Substitutions in a nanobody against a DUF2442 protein

The target is a DUF2442 domain-containing protein from Selenomonas ruminantium.

Target sequence: MSELIPSVVQAVSGEDYIVYAYLNDGTIRRKDMAPIVLGALPGSVFAKLADKNIFYNTLTVMNETVAWDINGDRNPRKCIDIDPYSVYEWEIVKDPLENEK

Starting nanobody, numbered sequentially along the chain: QVQLVESGGGSVQAGGSLRLSCAASGYIYSIYRMAWFRQAPGKGDERVAVIYIKSGSTNYADSVKGRFTISQDNAKNTVYLQMNSLKPEDTALYYCASSILYGGLVYYDNWGQGTQVTVSS

Predicted complex (target, then binder):
């Protein structure tokens, strides 16, 4: 089996808990993370993402995917990330930065 | 609760091969992915290979692409790292990790103790 899943080259937040992922195949993917991060079990590492300061300020690309550098040191052992295959299944959208009308 | 035990480390001359094993036990049905990390003296941790258990999807660090292969044997709940064309730069403590899945999110929450790989010129 060849590795055909595109990698994430950029991740940006929208309003609330929206994430946009820019993939190296030229597509842009969108996910509403609110149900996931707001529903996380209290005390779990995933519940940290319900804090909007953490959600916005630690969002990055690590391990070629959407990630949150919650430890602040870009340690690949200590980030929350998303399976690239899952990102590839997100809704394809137009670039949110192209809002001229 | 998941336990991870690595094996297969050792010393080899440059150009040689080694195969690392990471056997998982405990509540293994929760494991979504497994990965190999390495730590060389004076360097940060590097994820060298990852496999997503259900899909079989893999990914590799650029430094090892074409030389290392991660694979799984689900009957034995074990993942392997086949390391070919080894270089002195591959000398490191290699350790495996596993993640559970929550809503598409993953985090490395289980770690093995590691196995040493030493590549001499």
């Amino acid at each position: 089996m060849s590795e055909l899943i595109p990698s994430v080259v950029q991740a940006v937040s929208g309003e609330d808990y929206i994430v946009y992922a820019y993939l190296n195949d030229g597509t842009i993917r969108r996910k509403d993370m609110a149900p996931i991060v707001l529903g996380a079990l209290p005390g779990s590492v995933f519940a940290k993402l319900a804090d909007k300061n953490i959600f916005y300020n630690t969002l990055t690309v690590m391990n070629e995917t959407v990630a949150w550098d919650i430890n602040g040191d870009r340690n690949p052992r200590k980030c929350i990330d998303i399976d690239p295959y899952s990102v590839y299944e997100w809704e394809i959208v137009k670039d949110p930065l192209e809002n001229e009308k | 609760q998941v336990q991870l035990v690595e094996s297969g480390g050792g010393s080899v001359q440059a150009g040689g091969s080694l195969r690392l094993s990471c056997a998982a036990s405990g509540y293994i049905y929760s494991i979504y992915r497994m990965a190999w990390f390495r730590q060389a003296p004076g360097k940060g941790d590097e994820r060298v290979a990852v496999i997503y258990i259900k899909s079989g999807s893999t990914n590799y660090a650029d430094s090892v692409k074409g030389r290392f292969t991660i694979s799984q044997d689900n009957a034995k709940n074990t993942v392997y790292l086949q390391m070919n064309s080894l270089k002195p730069e591959d000398t490191a403590l290699y350790y495996c990790a596993s993640s559970i899945l929550y809503g598409g999110l993953v985090y490395y929450d289980n770690w093995g103790q590691g196995t040493q790989v030493t590549v001499s010129s």

All structures and binding outcomes here come from computational predictions of the complex, not from measurements.

1. Y52K replaces the binder's CDR2 Tyr52, which rests against target Asp83 and Pro84. Where does this mutant stand in predicted binding relative to the reference, here the starting design? Behind it. Lysine makes a salt bridge with Asp83 but gives up the ring's contacts, and binder Tyr32 and Val106 also lose contacts. The charge pair probably cannot replace a broad, flat surface.

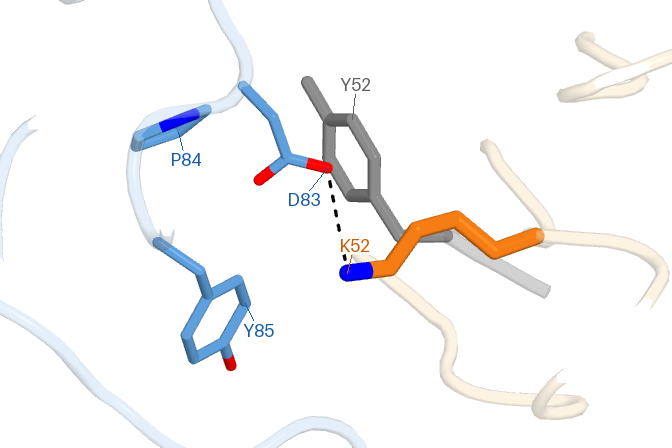
Y52K beside target Asp83, Pro84 and Tyr85, with the old side chain gray, the new one orange and target residues blue. The close-ups each come from a single predicted structure, whose polar contacts are dashed; some don't hold up in repeat predictions, and the text doesn't count them.

2. Binder Gly103, in CDR3, only grazes target Ile36. How does G103I change predicted affinity? It lowers it sharply. Isoleucine does meet Ile36, but binder Leu105 loses target Leu49 and binder Tyr52 loses target Asp83. A bulky, branched residue may distort a loop that relies on glycine's flexibility.

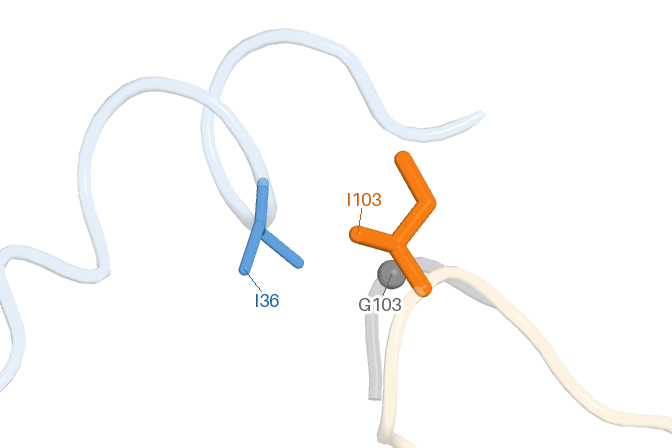
G103I next to target Ile36.

3. Binder Ile28, in CDR1, has no lasting contact with the target. Does I28T leave predicted binding intact? Yes, and it improves it, so this mutant becomes the reference. Threonine makes no lasting contact either, and the interface offers no explanation for the gain.

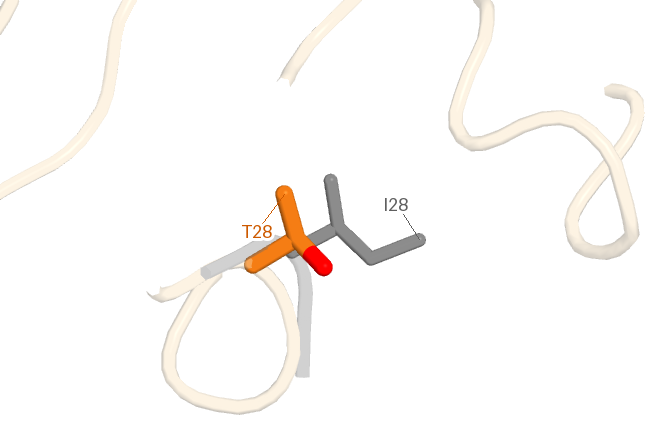
I28T, with no target residue close enough to be drawn.

4. The binder's CDR3 Tyr102 hydrogen-bonds to the backbone of target Ile36, Gly39 and Ala40, and lies against Ile36, Ala40 and Phe46. Would Y102M make the modelled binding worse or better? Much worse. Methionine keeps only the Phe46 contact. It has neither a ring nor a hydroxyl, and this site probably needs hydrogen bonding as well as nonpolar bulk.

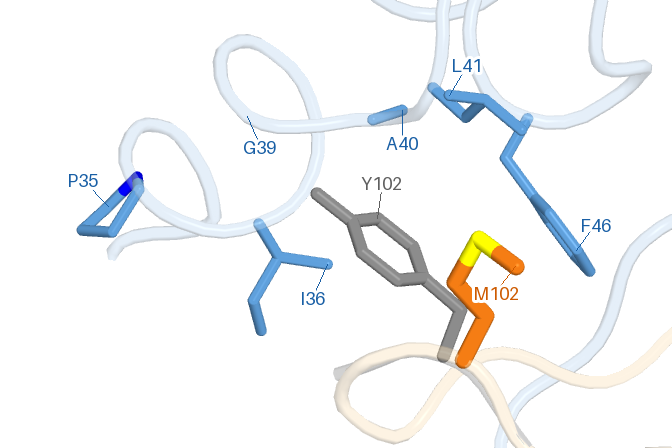
Y102M among target Ile36, Gly39, Ala40 and Phe46.

5. Binder Tyr107, also in CDR3, covers target Val45, Phe46, Lys78, Cys79 and Ile80. Is Y107V positive, negative or null for predicted affinity? Strongly negative. Valine reaches only Phe46 and Ile80. New hydrogen bonds elsewhere, including binder Ser57 to target Tyr85, do not make up the loss. Valine seems too small to span this patch.

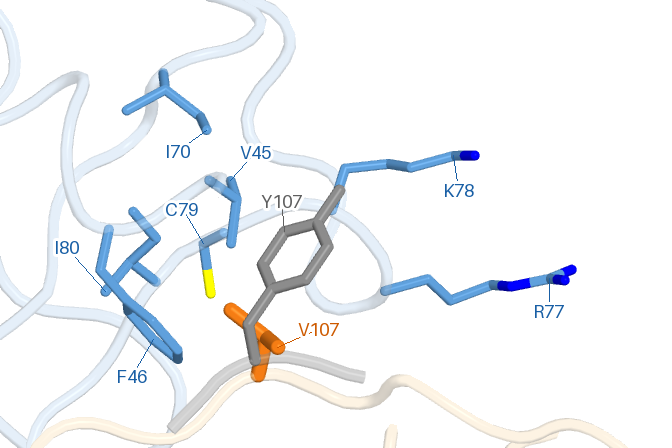
Y107V facing target Val45, Phe46, Lys78, Cys79 and Ile80.

6. Y107N puts a polar amide in place of the same binder ring, which stretches from target Val45 to Ile80. Where does this mutant stand in predicted binding? Far behind the reference. Asparagine touches only Phe46 of that patch, and is probably both too short and too polar for a largely nonpolar surface.

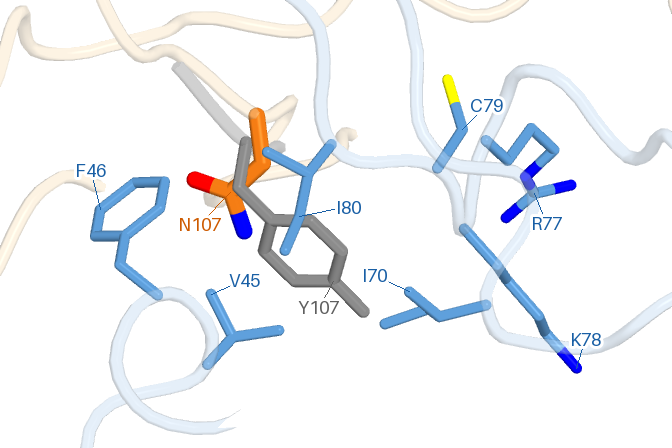
Y107N near target Val45, Phe46 and Ile80.

7. The binder's CDR3 Leu105 sits in a hydrophobic pocket formed by target Met33, Ile36, Phe46, Leu49, Trp68, Ile80 and Ile82. How does L105I change predicted affinity? It lowers it greatly. Isoleucine loses Met33, Leu49 and Trp68, and binder Tyr102 loses its hydrogen bond to Ile36. The two isomers are equal in size, so branching nearer the backbone probably keeps isoleucine from filling the pocket.

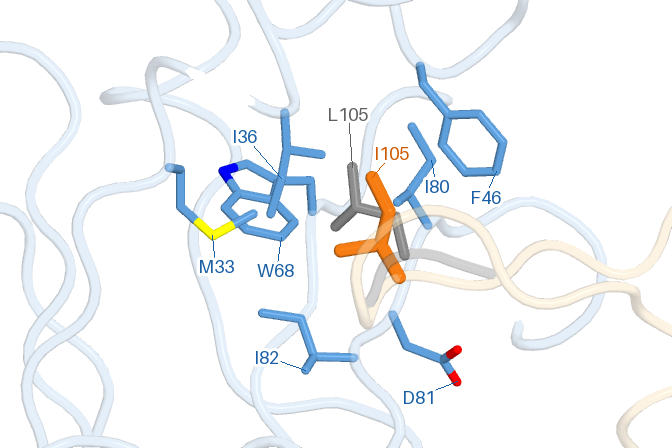
L105I among target Met33, Ile36, Phe46, Trp68, Ile80 and Ile82.

8. G103I is now made in the binder carrying I28T, again replacing the glycine that skims target Ile36. Does it leave predicted binding intact? No, it impairs it severely. Isoleucine contacts Ile36, while the binder's neighbouring Tyr102 loses its hold on that residue and gains a hydrogen bond to the backbone of target Leu41. The added bulk appears to displace a more valuable side chain.

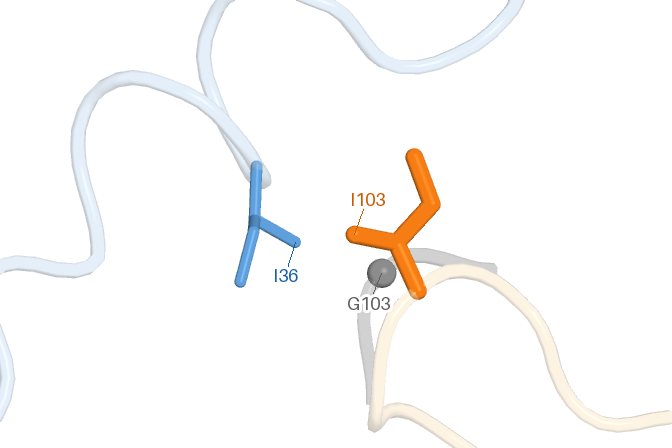
G103I beside target Ile36.

9. Y107W enlarges the binder ring that lies over target Val45, Phe46 and Lys78 through Ile80. Would it make the modelled binding worse or better? Worse, though by less than valine or asparagine. Tryptophan keeps all of tyrosine's partners and adds target Ile70, so lost contacts do not explain the result. A large aromatic probably suits the patch, with tyrosine the closer fit.

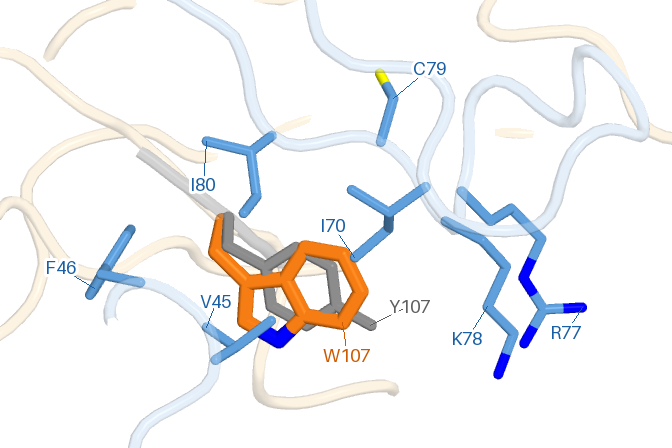
Y107W with target Val45, Phe46, Ile70, Lys78, Cys79 and Ile80.

10. Y107L trades that binder tyrosine, spread across target Val45, Phe46 and their neighbours, for an aliphatic side chain. Is it positive, negative or null for predicted affinity? Strongly negative. The mutant yields no reliable binding pose, so its contacts cannot be described. Hydrophobicity alone seems not to be enough here.

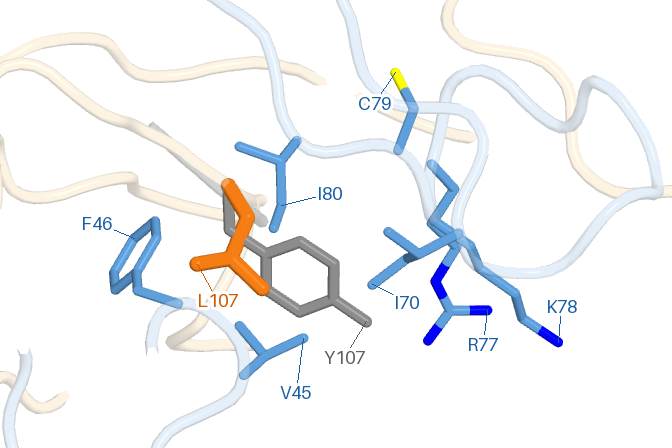
Y107L near target Val45, Phe46 and Ile80.

11. L105F swaps binder Leu105 for an aromatic residue in the pocket lined by target Met33, Phe46 and Trp68. Where does this mutant stand in predicted binding? Far behind the reference. Phenylalanine touches everything leucine did, plus target Val37, while binder Tyr52 loses target Asp83. The rigid ring may crowd the pocket, since touching more residues need not mean fitting better.

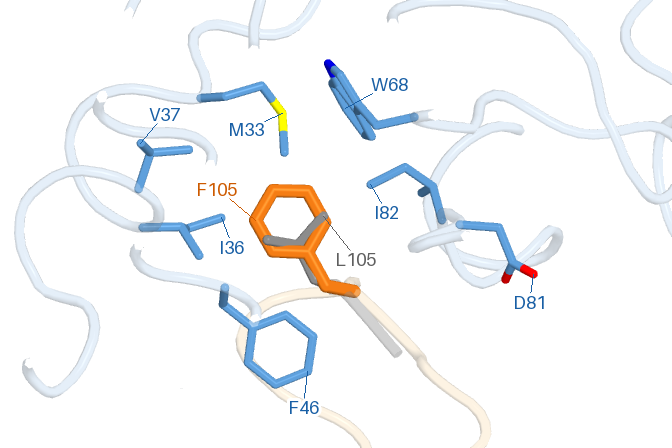
L105F among target Met33, Ile36, Val37, Phe46, Trp68 and Ile82.

12. L105Y brings a ring and a hydroxyl to the binder position where leucine meets target Ile36, Leu49 and the other pocket residues. How does it change predicted affinity? It lowers it steeply. Tyrosine has the same partners as phenylalanine, and binder Tyr102 loses its hydrogen bonds to the backbone of target Ile36 and Ala40. Crowding is again plausible, and burying a hydroxyl may add to the cost.

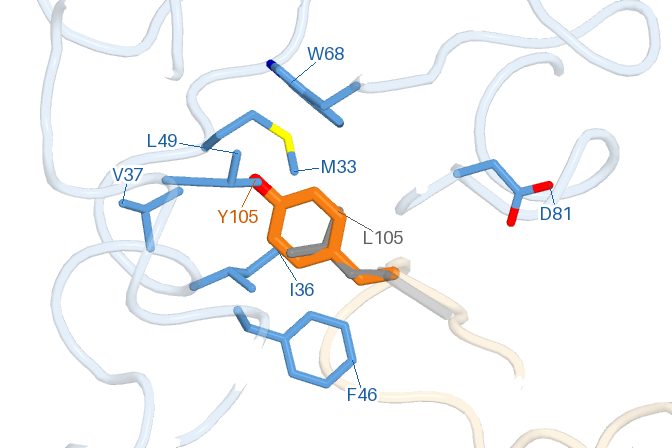
L105Y among target Met33, Ile36, Val37, Phe46, Leu49 and Trp68.

13. L105M gives the binder a flexible, unbranched side chain where leucine fills that nonpolar target pocket. Does it leave predicted binding intact? No, it impairs it, although less than isoleucine or the rings. Methionine keeps target Met33, Phe46, Ile80 and Ile82 but misses Ile36, Leu49 and Trp68. It can probably adapt to the pocket without filling it as leucine does.

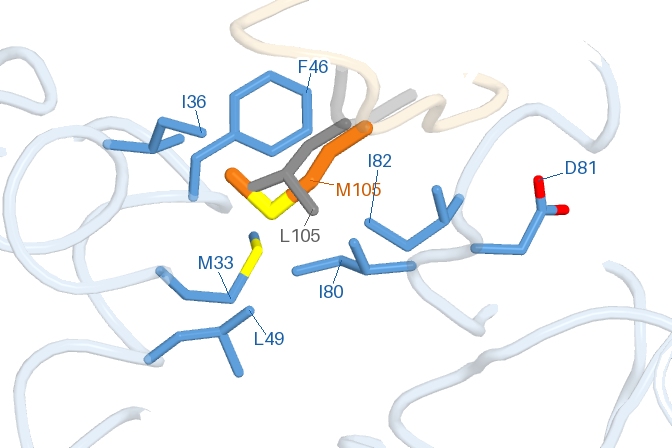
L105M with target Met33, Ile36, Phe46, Leu49, Ile80 and Ile82.

14. Y107T keeps a hydroxyl on the binder but removes the ring that covers target Val45, Phe46 and Lys78 through Ile80. Would it make the modelled binding worse or better? Much worse. Threonine touches Phe46 and hydrogen-bonds to the Cys79 backbone, while binder Tyr102 lets go of target Ile36. As with valine, extra hydrogen bonds seem a poor exchange for the ring's coverage.

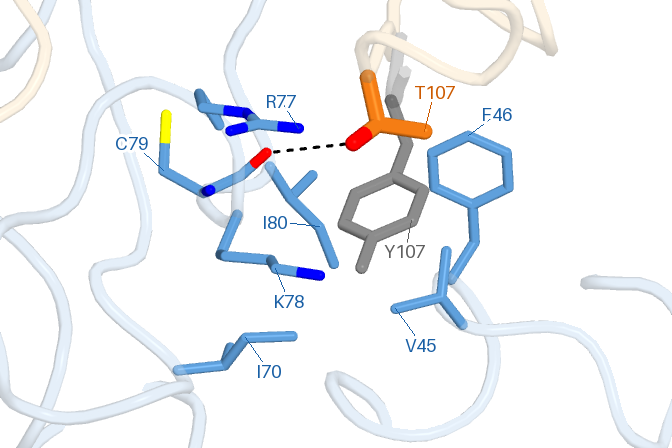
Y107T near target Phe46, Cys79 and Ile80.

15. In the reference, binder Tyr52 leans on target Asp83. Is Y52D positive, negative or null for predicted affinity? Strongly negative, and no dependable pose emerges. Aspartate removes the ring, as lysine did, and would also set a negative charge beside Asp83. Repulsion may be why it fares worse than lysine.

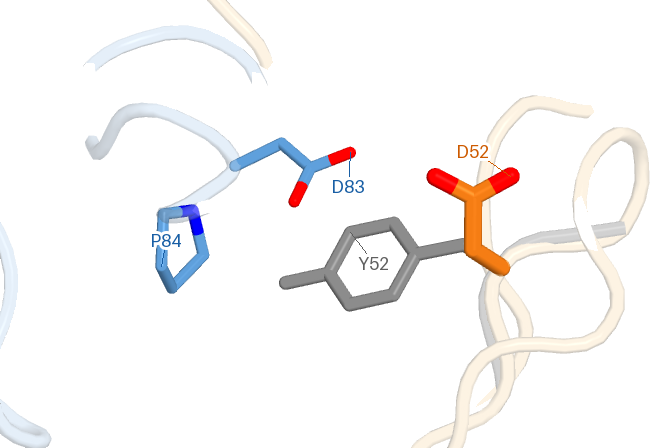
Y52D laid onto the earlier design's pose, beside target Asp83 and Pro84.

16. Binder Ser57, in CDR2, makes no consistent target contact in the reference. Where does the S57N mutant stand in predicted binding? Ahead, so it becomes the reference and carries I28T forward. Asparagine settles against target Tyr85. Its longer side chain probably extends the edge of the interface.

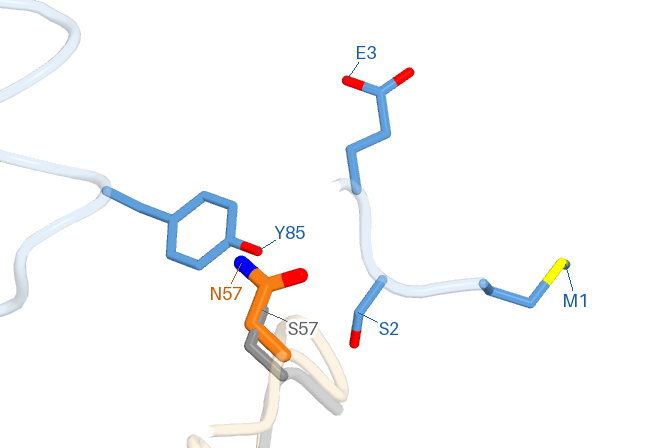
S57N near target Ser2, Glu3 and Tyr85.

17. The binder's CDR1 Arg33 forms a salt bridge with target Asp81. How does R33A change predicted affinity? It raises it, and the substitution is kept. Alanine has no lasting target contact, but the binder's framework Arg47 now pairs with Asp81 and hydrogen-bonds to the backbone of target Asn63. Binder Asp62 no longer sits near the like charge of target Glu64, though binder Tyr107 loses target Ile80. Removing one arginine may let the other serve Asp81 in a better arrangement.

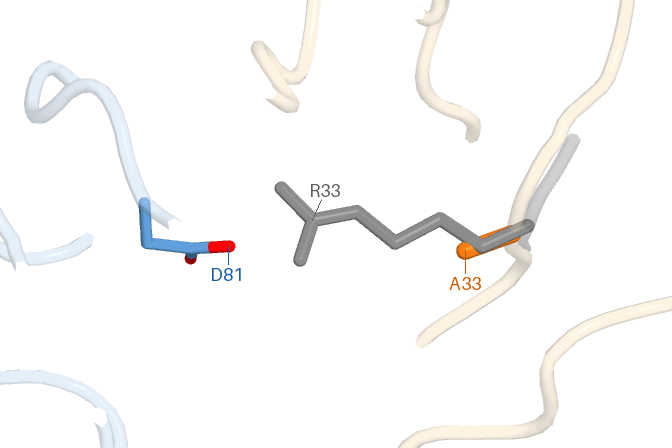
R33A near target Asp81.

The best design is I28T+R33A+S57N, with a confidently modelled interface and much better predicted binding than the starting nanobody.

Final sequence: QVQLVESGGGSVQAGGSLRLSCAASGYTYSIYAMAWFRQAPGKGDERVAVIYIKSGNTNYADSVKGRFTISQDNAKNTVYLQMNSLKPEDTALYYCASSILYGGLVYYDNWGQGTQVTVSS

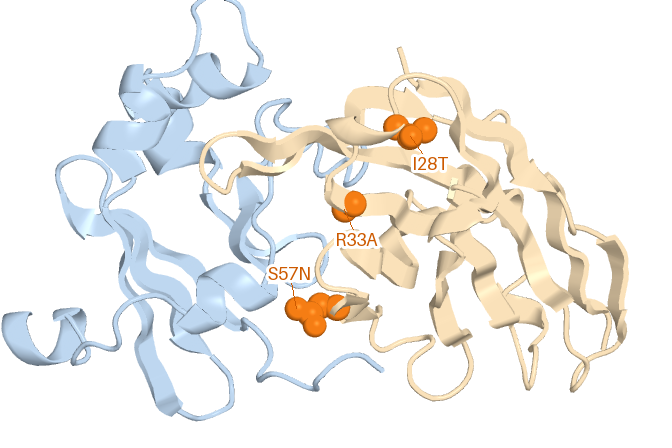
The final complex, with the target pale blue, the binder pale orange and the side chains that differ from the start as orange spheres.

The predictions favor a binder whose CDR3 closely matches the nonpolar surface around target Phe46. That means leucine at binder position 105 to fill the pocket, Tyr102 to hydrogen-bond to the target backbone, Tyr107 to cover the adjoining patch, and glycine kept at 103. Beside this core, they favor the binder's Tyr52 against target Asp83 and Pro84, Asn57 against target Tyr85, and alanine at 33, with Arg47 pairing with target Asp81. Threonine at binder position 28 is favored for no evident reason. Binder Phe37, Asp45 and Trp111 meet target Arg77, and binder Val106 bonds backbone to backbone with target Asp81, but these positions are untested.

In the binder, the predictions argue against rings or early branching at 105, smaller nonaromatic residues at 102 or 107, bulk at 103, and charge at 52, especially negative charge. Even the milder substitutions, methionine at 105 and tryptophan at 107, are predicted to weaken binding.